Mutational analysis of a nanobody designed against an N-acetyltransferase domain-containing protein

The target was an N-acetyltransferase domain-containing protein.

Target sequence: MSWLPDDFVHPVSVPVPGTSLRLRPIREADTALDYPAVMGSRERLWEIFGPAWAWPGETMTYEEDRIDLLRHEKEIAAHQSFNYALLDQEETALFGCVYIDPPERTGSDGEISWWVVDDLAGGEVERALDAFVPQWIAADWPFQRPRYLGRDITWQDWLALPRATP

Starting nanobody, numbered sequentially along the chain: QVQLQESGGGLVQAGGSLRLSCAASGFTFRNYAMGWYRQAPGKEREFVAWILPSGETNYADSVKGRFTISRDNAKNTVYLQMNSLKPEDTAVYYCARGGMLRGSDGIYWGQGTQVTVSS

In silico complex, binder last:
Amino acid sequence: MSWLPDDFVHPVSVPVPGTSLRLRPIREADTALDYPAVMGSRERLWEIFGPAWAWPGETMTYEEDRIDLLRHEKEIAAHQSFNYALLDQEETALFGCVYIDPPERTGSDGEISWWVVDDLAGGEVERALDAFVPQWIAADWPFQRPRYLGRDITWQDWLALPRATP
Amino acid sequence: QVQLQESGGGLVQAGGSLRLSCAASGFTFRNYAMGWYRQAPGKEREFVAWILPSGETNYADSVKGRFTISRDNAKNTVYLQMNSLKPEDTAVYYCARGGMLRGSDGIYWGQGTQVTVSS
Repeated sequence: MSWLPDDFVHPVSVPVPGTSLRLRPIREADTALDYPAVMGSRERLWEIFGPAWAWPGETMTYEEDRIDLLRHEKEIAAHQSFNYALLDQEETALFGCVYIDPPERTGSDGEISWWVVDDLAGGEVERALDAFVPQWIAADWPFQRPRYLGRDITWQDWLALPRATP
Repeated sequence: QVQLQESGGGLVQAGGSLRLSCAASGFTFRNYAMGWYRQAPGKEREFVAWILPSGETNYADSVKGRFTISRDNAKNTVYLQMNSLKPEDTAVYYCARGGMLRGSDGIYWGQGTQVTVSS
């Protein structure tokens, strides 16, 4: 069964208040922006996502990232998962991603995580994104019990939760 | 064909030690993060440790200081040295190879080996 209503229409352009940046669904064509952002922040991203996802690997190639983004693009179109790129207005750089996934663990109906590139970590943009994402989810997404991974639960504690059954 | 074969599990008394091995084939081993997960009875599979191609490691808080992950790229093998074992370490231990995709669906799993820690 679908984790989202059949008539749900996902947002396609979402300004982040207090910044000059916006969120939109990622595409395969964004690989030229995504790859340097991910690999330029690789060590810190591994500390965040490595225990759960084994990503981003030290040897991840441009082609592997392209294949991953193609998967994201197809899944977004099918409402199976979502990856929103954080971009400047002219789309010259990618500054992070917001992931919105069906619940893998019990106790939620949507699992949300996000990151910014190393240059923005701990700064004003990350604080603005941290404040905005829960508001955006509450306003535009149908979840009753969203869970914010790495924010309201650690990734390790999330891995210990029981798996959701369909 | 990716193959991961765990060995070294068994019954051990609390406070004891075991060393698990995972023999890998079907991929260029030295290029991949390798790790261990475990699943206790009635619980979900949980992260234990990863080791990167560089040799950098990370551990679940519950095992830090007691378990050590290592790799031998010449033998295509990853190890888990488990010291100061406790009954709560009783689980099936799974070898894991990291994927290239975001999300846990990209992780390849071995068959598992049983570790039982008696008090």

All structures, and all judgments of whether a mutation raised, lowered or preserved binding, were computed rather than measured.

The first candidate carried G103R in CDR3, and its predicted binding surpassed that of the starting nanobody. The glycine had only grazed target W53. The arginine lay against W53, formed salt bridges with target E75 and D101, and hydrogen-bonded to target S81, while nanobody D105 gained a salt bridge with target R71. In this background, the additions apparently outweighed the cost of another positive charge near R71. This candidate became the template, the best design so far and the basis for further mutation.

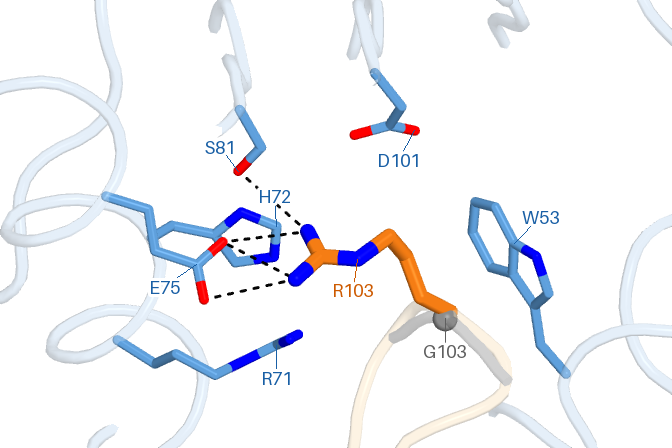
G103R beside target W53, R71, E75, S81 and D101, with the old side chain in gray, the new one in orange and target residues in blue. In every panel, a dashed line is a polar contact in that particular model; a bond that most other predictions lack is treated as absent in the text.

The CDR3 pair M100F+G106N was judged a large gain for predicted binding. M100 had rested against target E64 alone, whereas F100 also reached target G57, T59 and M60. Position 106 made no stable contact before or after. Elsewhere, nanobody E56 gained a salt bridge with target R42 and nanobody N58 a hydrogen bond to target W46. Nanobody R103 left target W53 and S81 to lie against target R71, which lost its backbone hydrogen bond with nanobody R102. Broader coverage by the aromatic ring was a plausible cause, although the two mutations were not separated. Both entered the template.

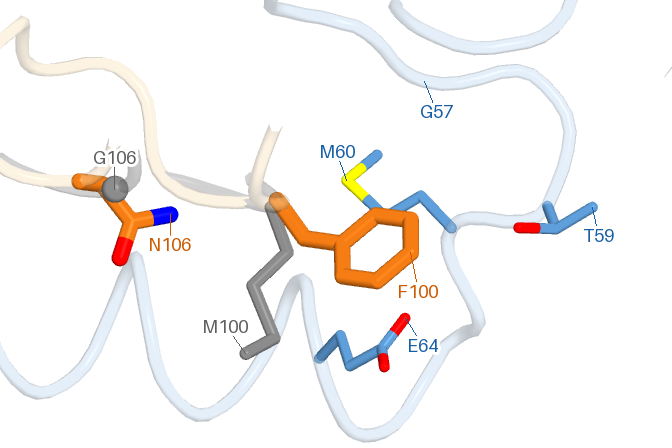
M100F+G106N with target G57, T59, M60 and E64.

In the computational screen, P53K in CDR2 was predicted to weaken binding sharply. Like the proline, the lysine sat against target E58 and T59, and it added a backbone hydrogen bond to E58. However, nanobody E56 and N58 lost their respective links to target R42 and W46, suggesting that the rigid proline had helped hold the loop in shape. P53 was retained.

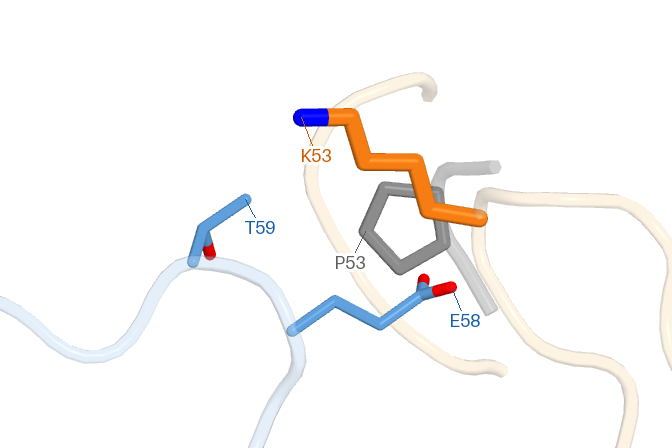
P53K next to target E58 and T59.

The modelled interaction made by the E56S variant gained strength over the template. This CDR2 glutamate had paired with target R42 but also lay close to the acidic target residues E43 and E58. The small, neutral serine gave up the salt bridge and only brushed E58, so relief of charge repulsion probably mattered more than the lost ion pair. E56S was carried forward.

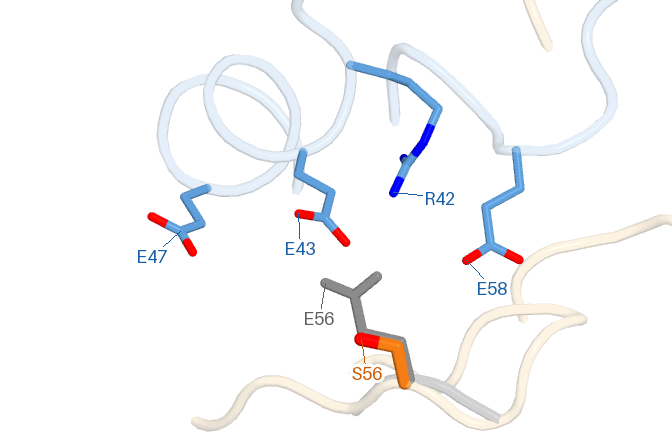
E56S among target R42, E43, E47 and E58.

Predicted affinity for S54G+I107F was severely compromised. In the template, S54 in CDR2 hydrogen-bonded to target E58 through both backbone and side chain, and I107 in CDR3 rested on target W53 and A54. The candidate could not be placed reliably on the target. Removal of the hydroxyl, added loop flexibility or crowding by the larger ring could each have contributed. Neither mutation was kept.

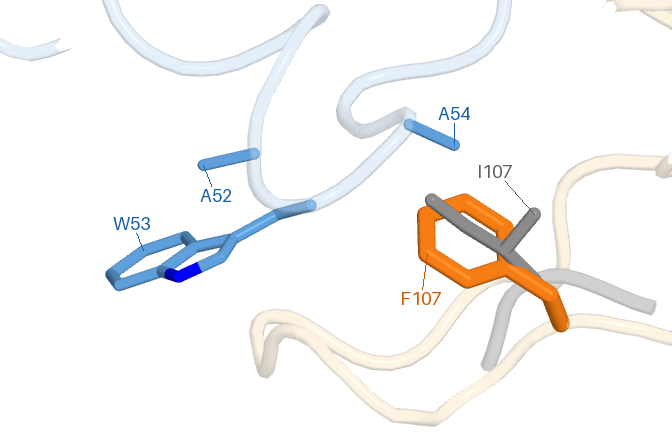
I107F with target A52, W53 and A54.

The main effect of F100V was a much weaker computed interaction with the target. The phenylalanine spanned target T59, M60 and E64, but the short, branched valine touched only E64, as the original methionine had. This single mutation supported the inference that position 100 benefited from the broad surface of a ring, beyond hydrophobicity alone. The template kept F100.

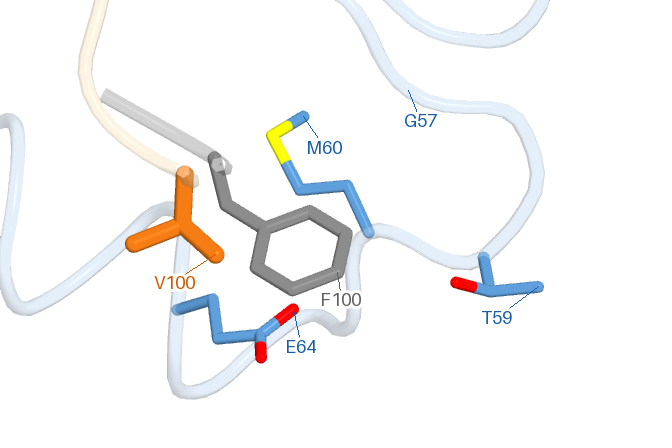
F100V beside target G57, T59, M60 and E64.

Predicted binding by the L101R variant trailed far behind that of the template. The CDR3 leucine had lain against target D68, and with arginine no dependable binding mode emerged. Although an aspartate might seem a natural partner for arginine, the mutation put three arginines in a row, which may have disturbed the loop or the placement of nanobody R102. It was not adopted.

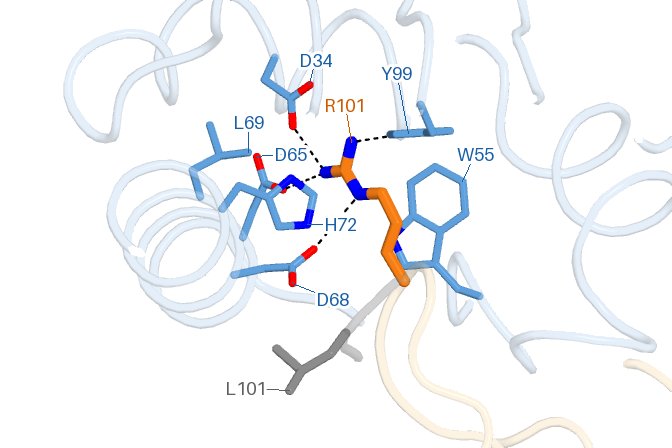
L101R with target D34, W55, D65, D68, L69, H72 and Y99.

S54D+S104T amounted to a large loss for predicted binding. Nanobody S54 and S104 had hydrogen-bonded to target E58 and E104, respectively, and the mutated complex was too uncertain for new contacts to be assigned. Aspartate would bring a negative charge next to E58, while threonine would keep the CDR3 hydroxyl but add a methyl group. Repulsion was a reasonable explanation, but the two effects were not isolated. The template was unchanged.

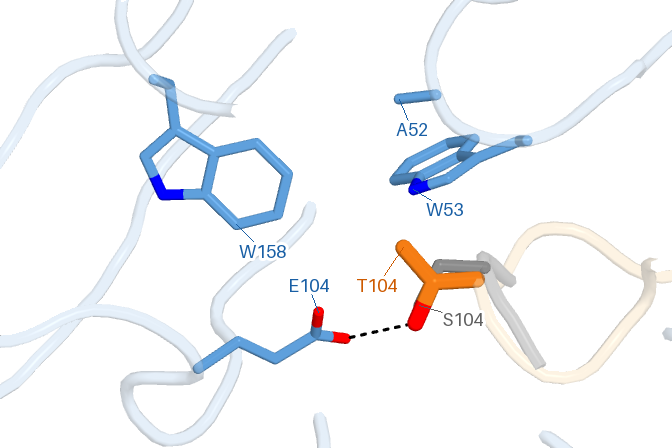
S104T near target A52, W53, E104 and W158.

R102F in CDR3 was predicted to weaken binding greatly. The arginine formed salt bridges with target D34, D65 and D68 and was flanked by target W53, W55, H72 and Y99. It also hydrogen-bonded to Y99 and, through its backbone, to D68. Phenylalanine yielded no trustworthy complex, presumably because a neutral ring could not satisfy the acidic residues, however well it suited their aromatic neighbours. R102 stayed in place.

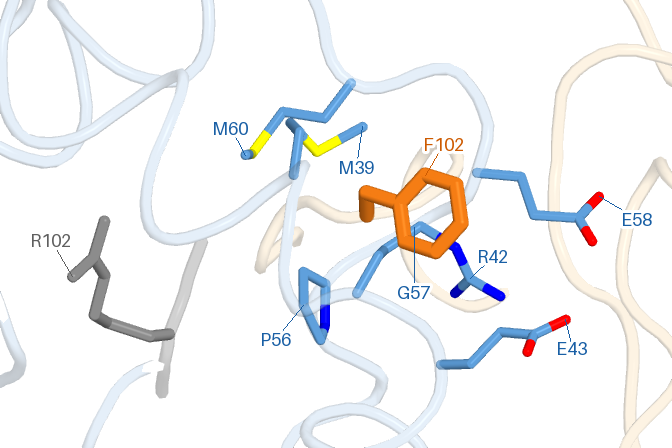
The R102F variant laid onto the template's pose, with target M39, R42, E43, P56, G57, E58 and M60.

The modelled interaction made by the R102L variant lost much of its strength against the template. Again the nanobody found no well-defined position. Leucine is shorter than arginine and offers neither charge nor side-chain hydrogen bonds, so hydrophobic bulk appeared to be a poor substitute in this acidic pocket. The candidate was set aside.

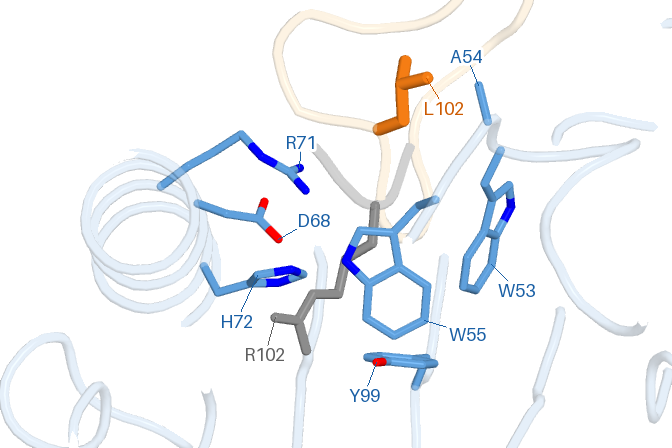
R102L with target W53, A54, W55, D68, R71, H72 and Y99.

Computed affinity for the reversion R103G was essentially unaltered. Glycine lost the salt bridge with target E75 and the contact with target R71, leaving only a light touch on target W53. It also removed the like charge beside R71, and nanobody N106 gained a hydrogen bond to the backbone of W53. These changes may have cancelled out, particularly as R103 no longer made its earlier contacts with target W53, S81 and D101. The template retained R103.

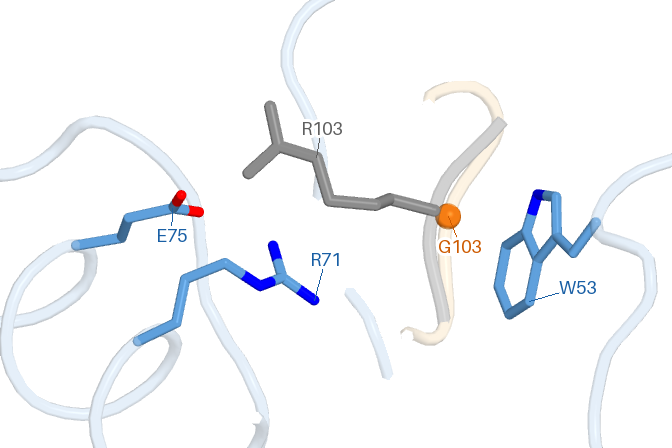
R103G beside target W53, R71 and E75.

The consequence of S54I was a far weaker predicted interaction with the target. Isoleucine preserved the backbone hydrogen bond to target E58 but replaced the side-chain bond with nonpolar contact. Nanobody F100 also exchanged target M60 for I67. Together with the glycine and aspartate candidates, this pointed to a preference for a small hydrogen-bond donor facing the carboxylate. S54 was kept.

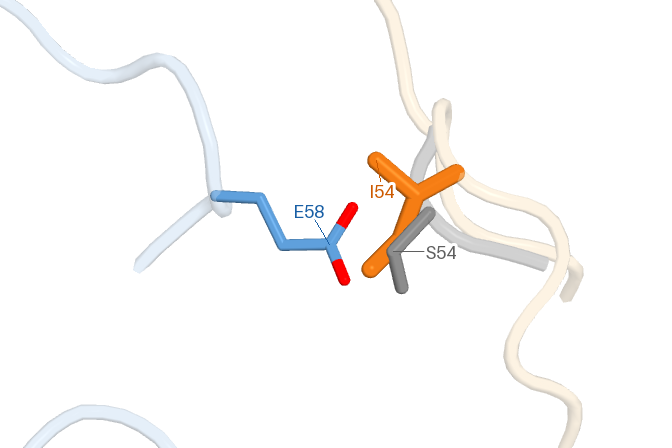
S54I next to target E58.

Computed binding by the N31L variant trailed that of the template. This CDR1 position made the same backbone hydrogen bond to target T59 with either side chain, and nanobody N106 gained a hydrogen bond to the backbone of target W53. The contacts did not explain the decline, and the mutation was dropped.

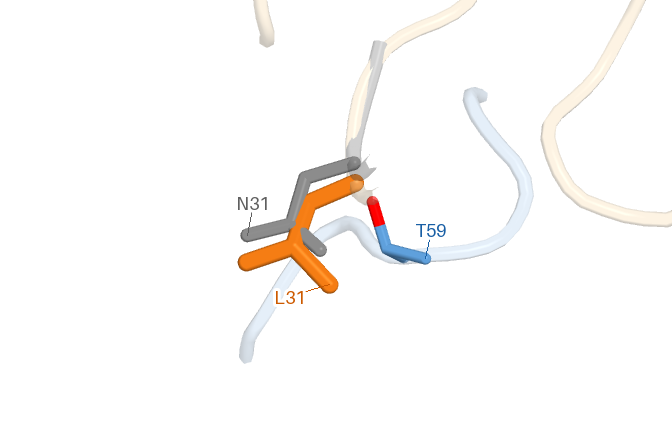
N31L next to target T59.

W50V+R103W was judged a heavy loss for predicted binding. W50 in CDR2 had covered target W46 and A54 and hydrogen-bonded to the backbone of target G50, while nanobody R103 had paired with target E75. No reliable arrangement was obtained for the candidate. Because position 103 had tolerated glycine, losing W50 seemed the likelier cause, but crowding by the new tryptophan could not be excluded. Neither mutation was adopted.

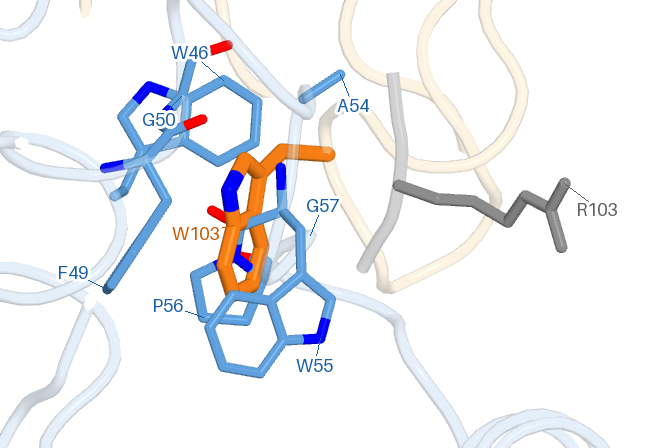
R103W in the variant laid onto the template's pose, with target W46, F49, G50, A54, W55, P56 and G57.

In the screen, A33I+R102I was predicted to weaken binding severely. A33 in CDR1 had sat against target W46, and nanobody R102 had occupied the acidic pocket. The candidate's position on the target was left unresolved. The result matched the other replacements of R102, so it revealed little about whether a larger residue could fit at position 33. The template was left as it stood.

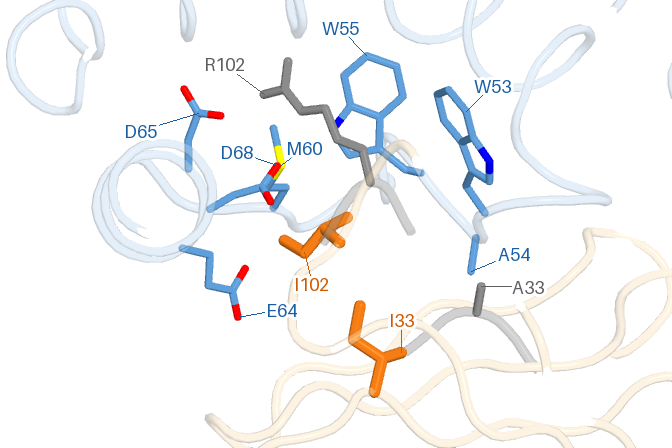
A33I+R102I with target W53, A54, W55, M60, E64, D65 and D68.

The best design overall carried E56S+M100F+G103R+G106N. It was predicted to bind far better than the starting nanobody, and its interface was modelled with confidence.

Final sequence: QVQLQESGGGLVQAGGSLRLSCAASGFTFRNYAMGWYRQAPGKEREFVAWILPSGSTNYADSVKGRFTISRDNAKNTVYLQMNSLKPEDTAVYYCARGGFLRRSDNIYWGQGTQVTVSS

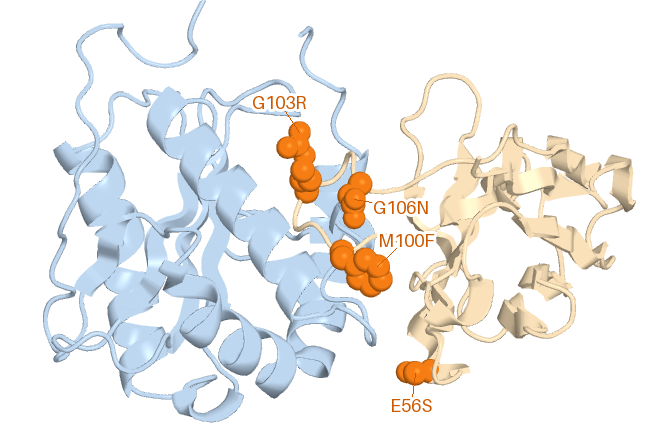
The whole final complex, with the target in pale blue, the nanobody in pale orange and the side chains that differ from the start as orange spheres.

Taken together, the predictions favored a nanobody anchored by arginine at position 102, its charge met by target D34, D65 and D68 within an aromatic surround. Beside it, they favored leucine over arginine at 101 and a broad aromatic ring at 100, lying across target T59, M60 and E64. In CDR2, they preferred proline at 53, a serine hydroxyl at 54 for target E58, and a small neutral residue at 56. Asparagine was preferred to leucine at 31, and tryptophan probably mattered at 50, whereas the benefit of arginine at 103 depended on the surrounding sequence. The predictions argued against hydrophobic replacements at 102 or 54, a small side chain at 100, and negative charge facing target E43 and E58.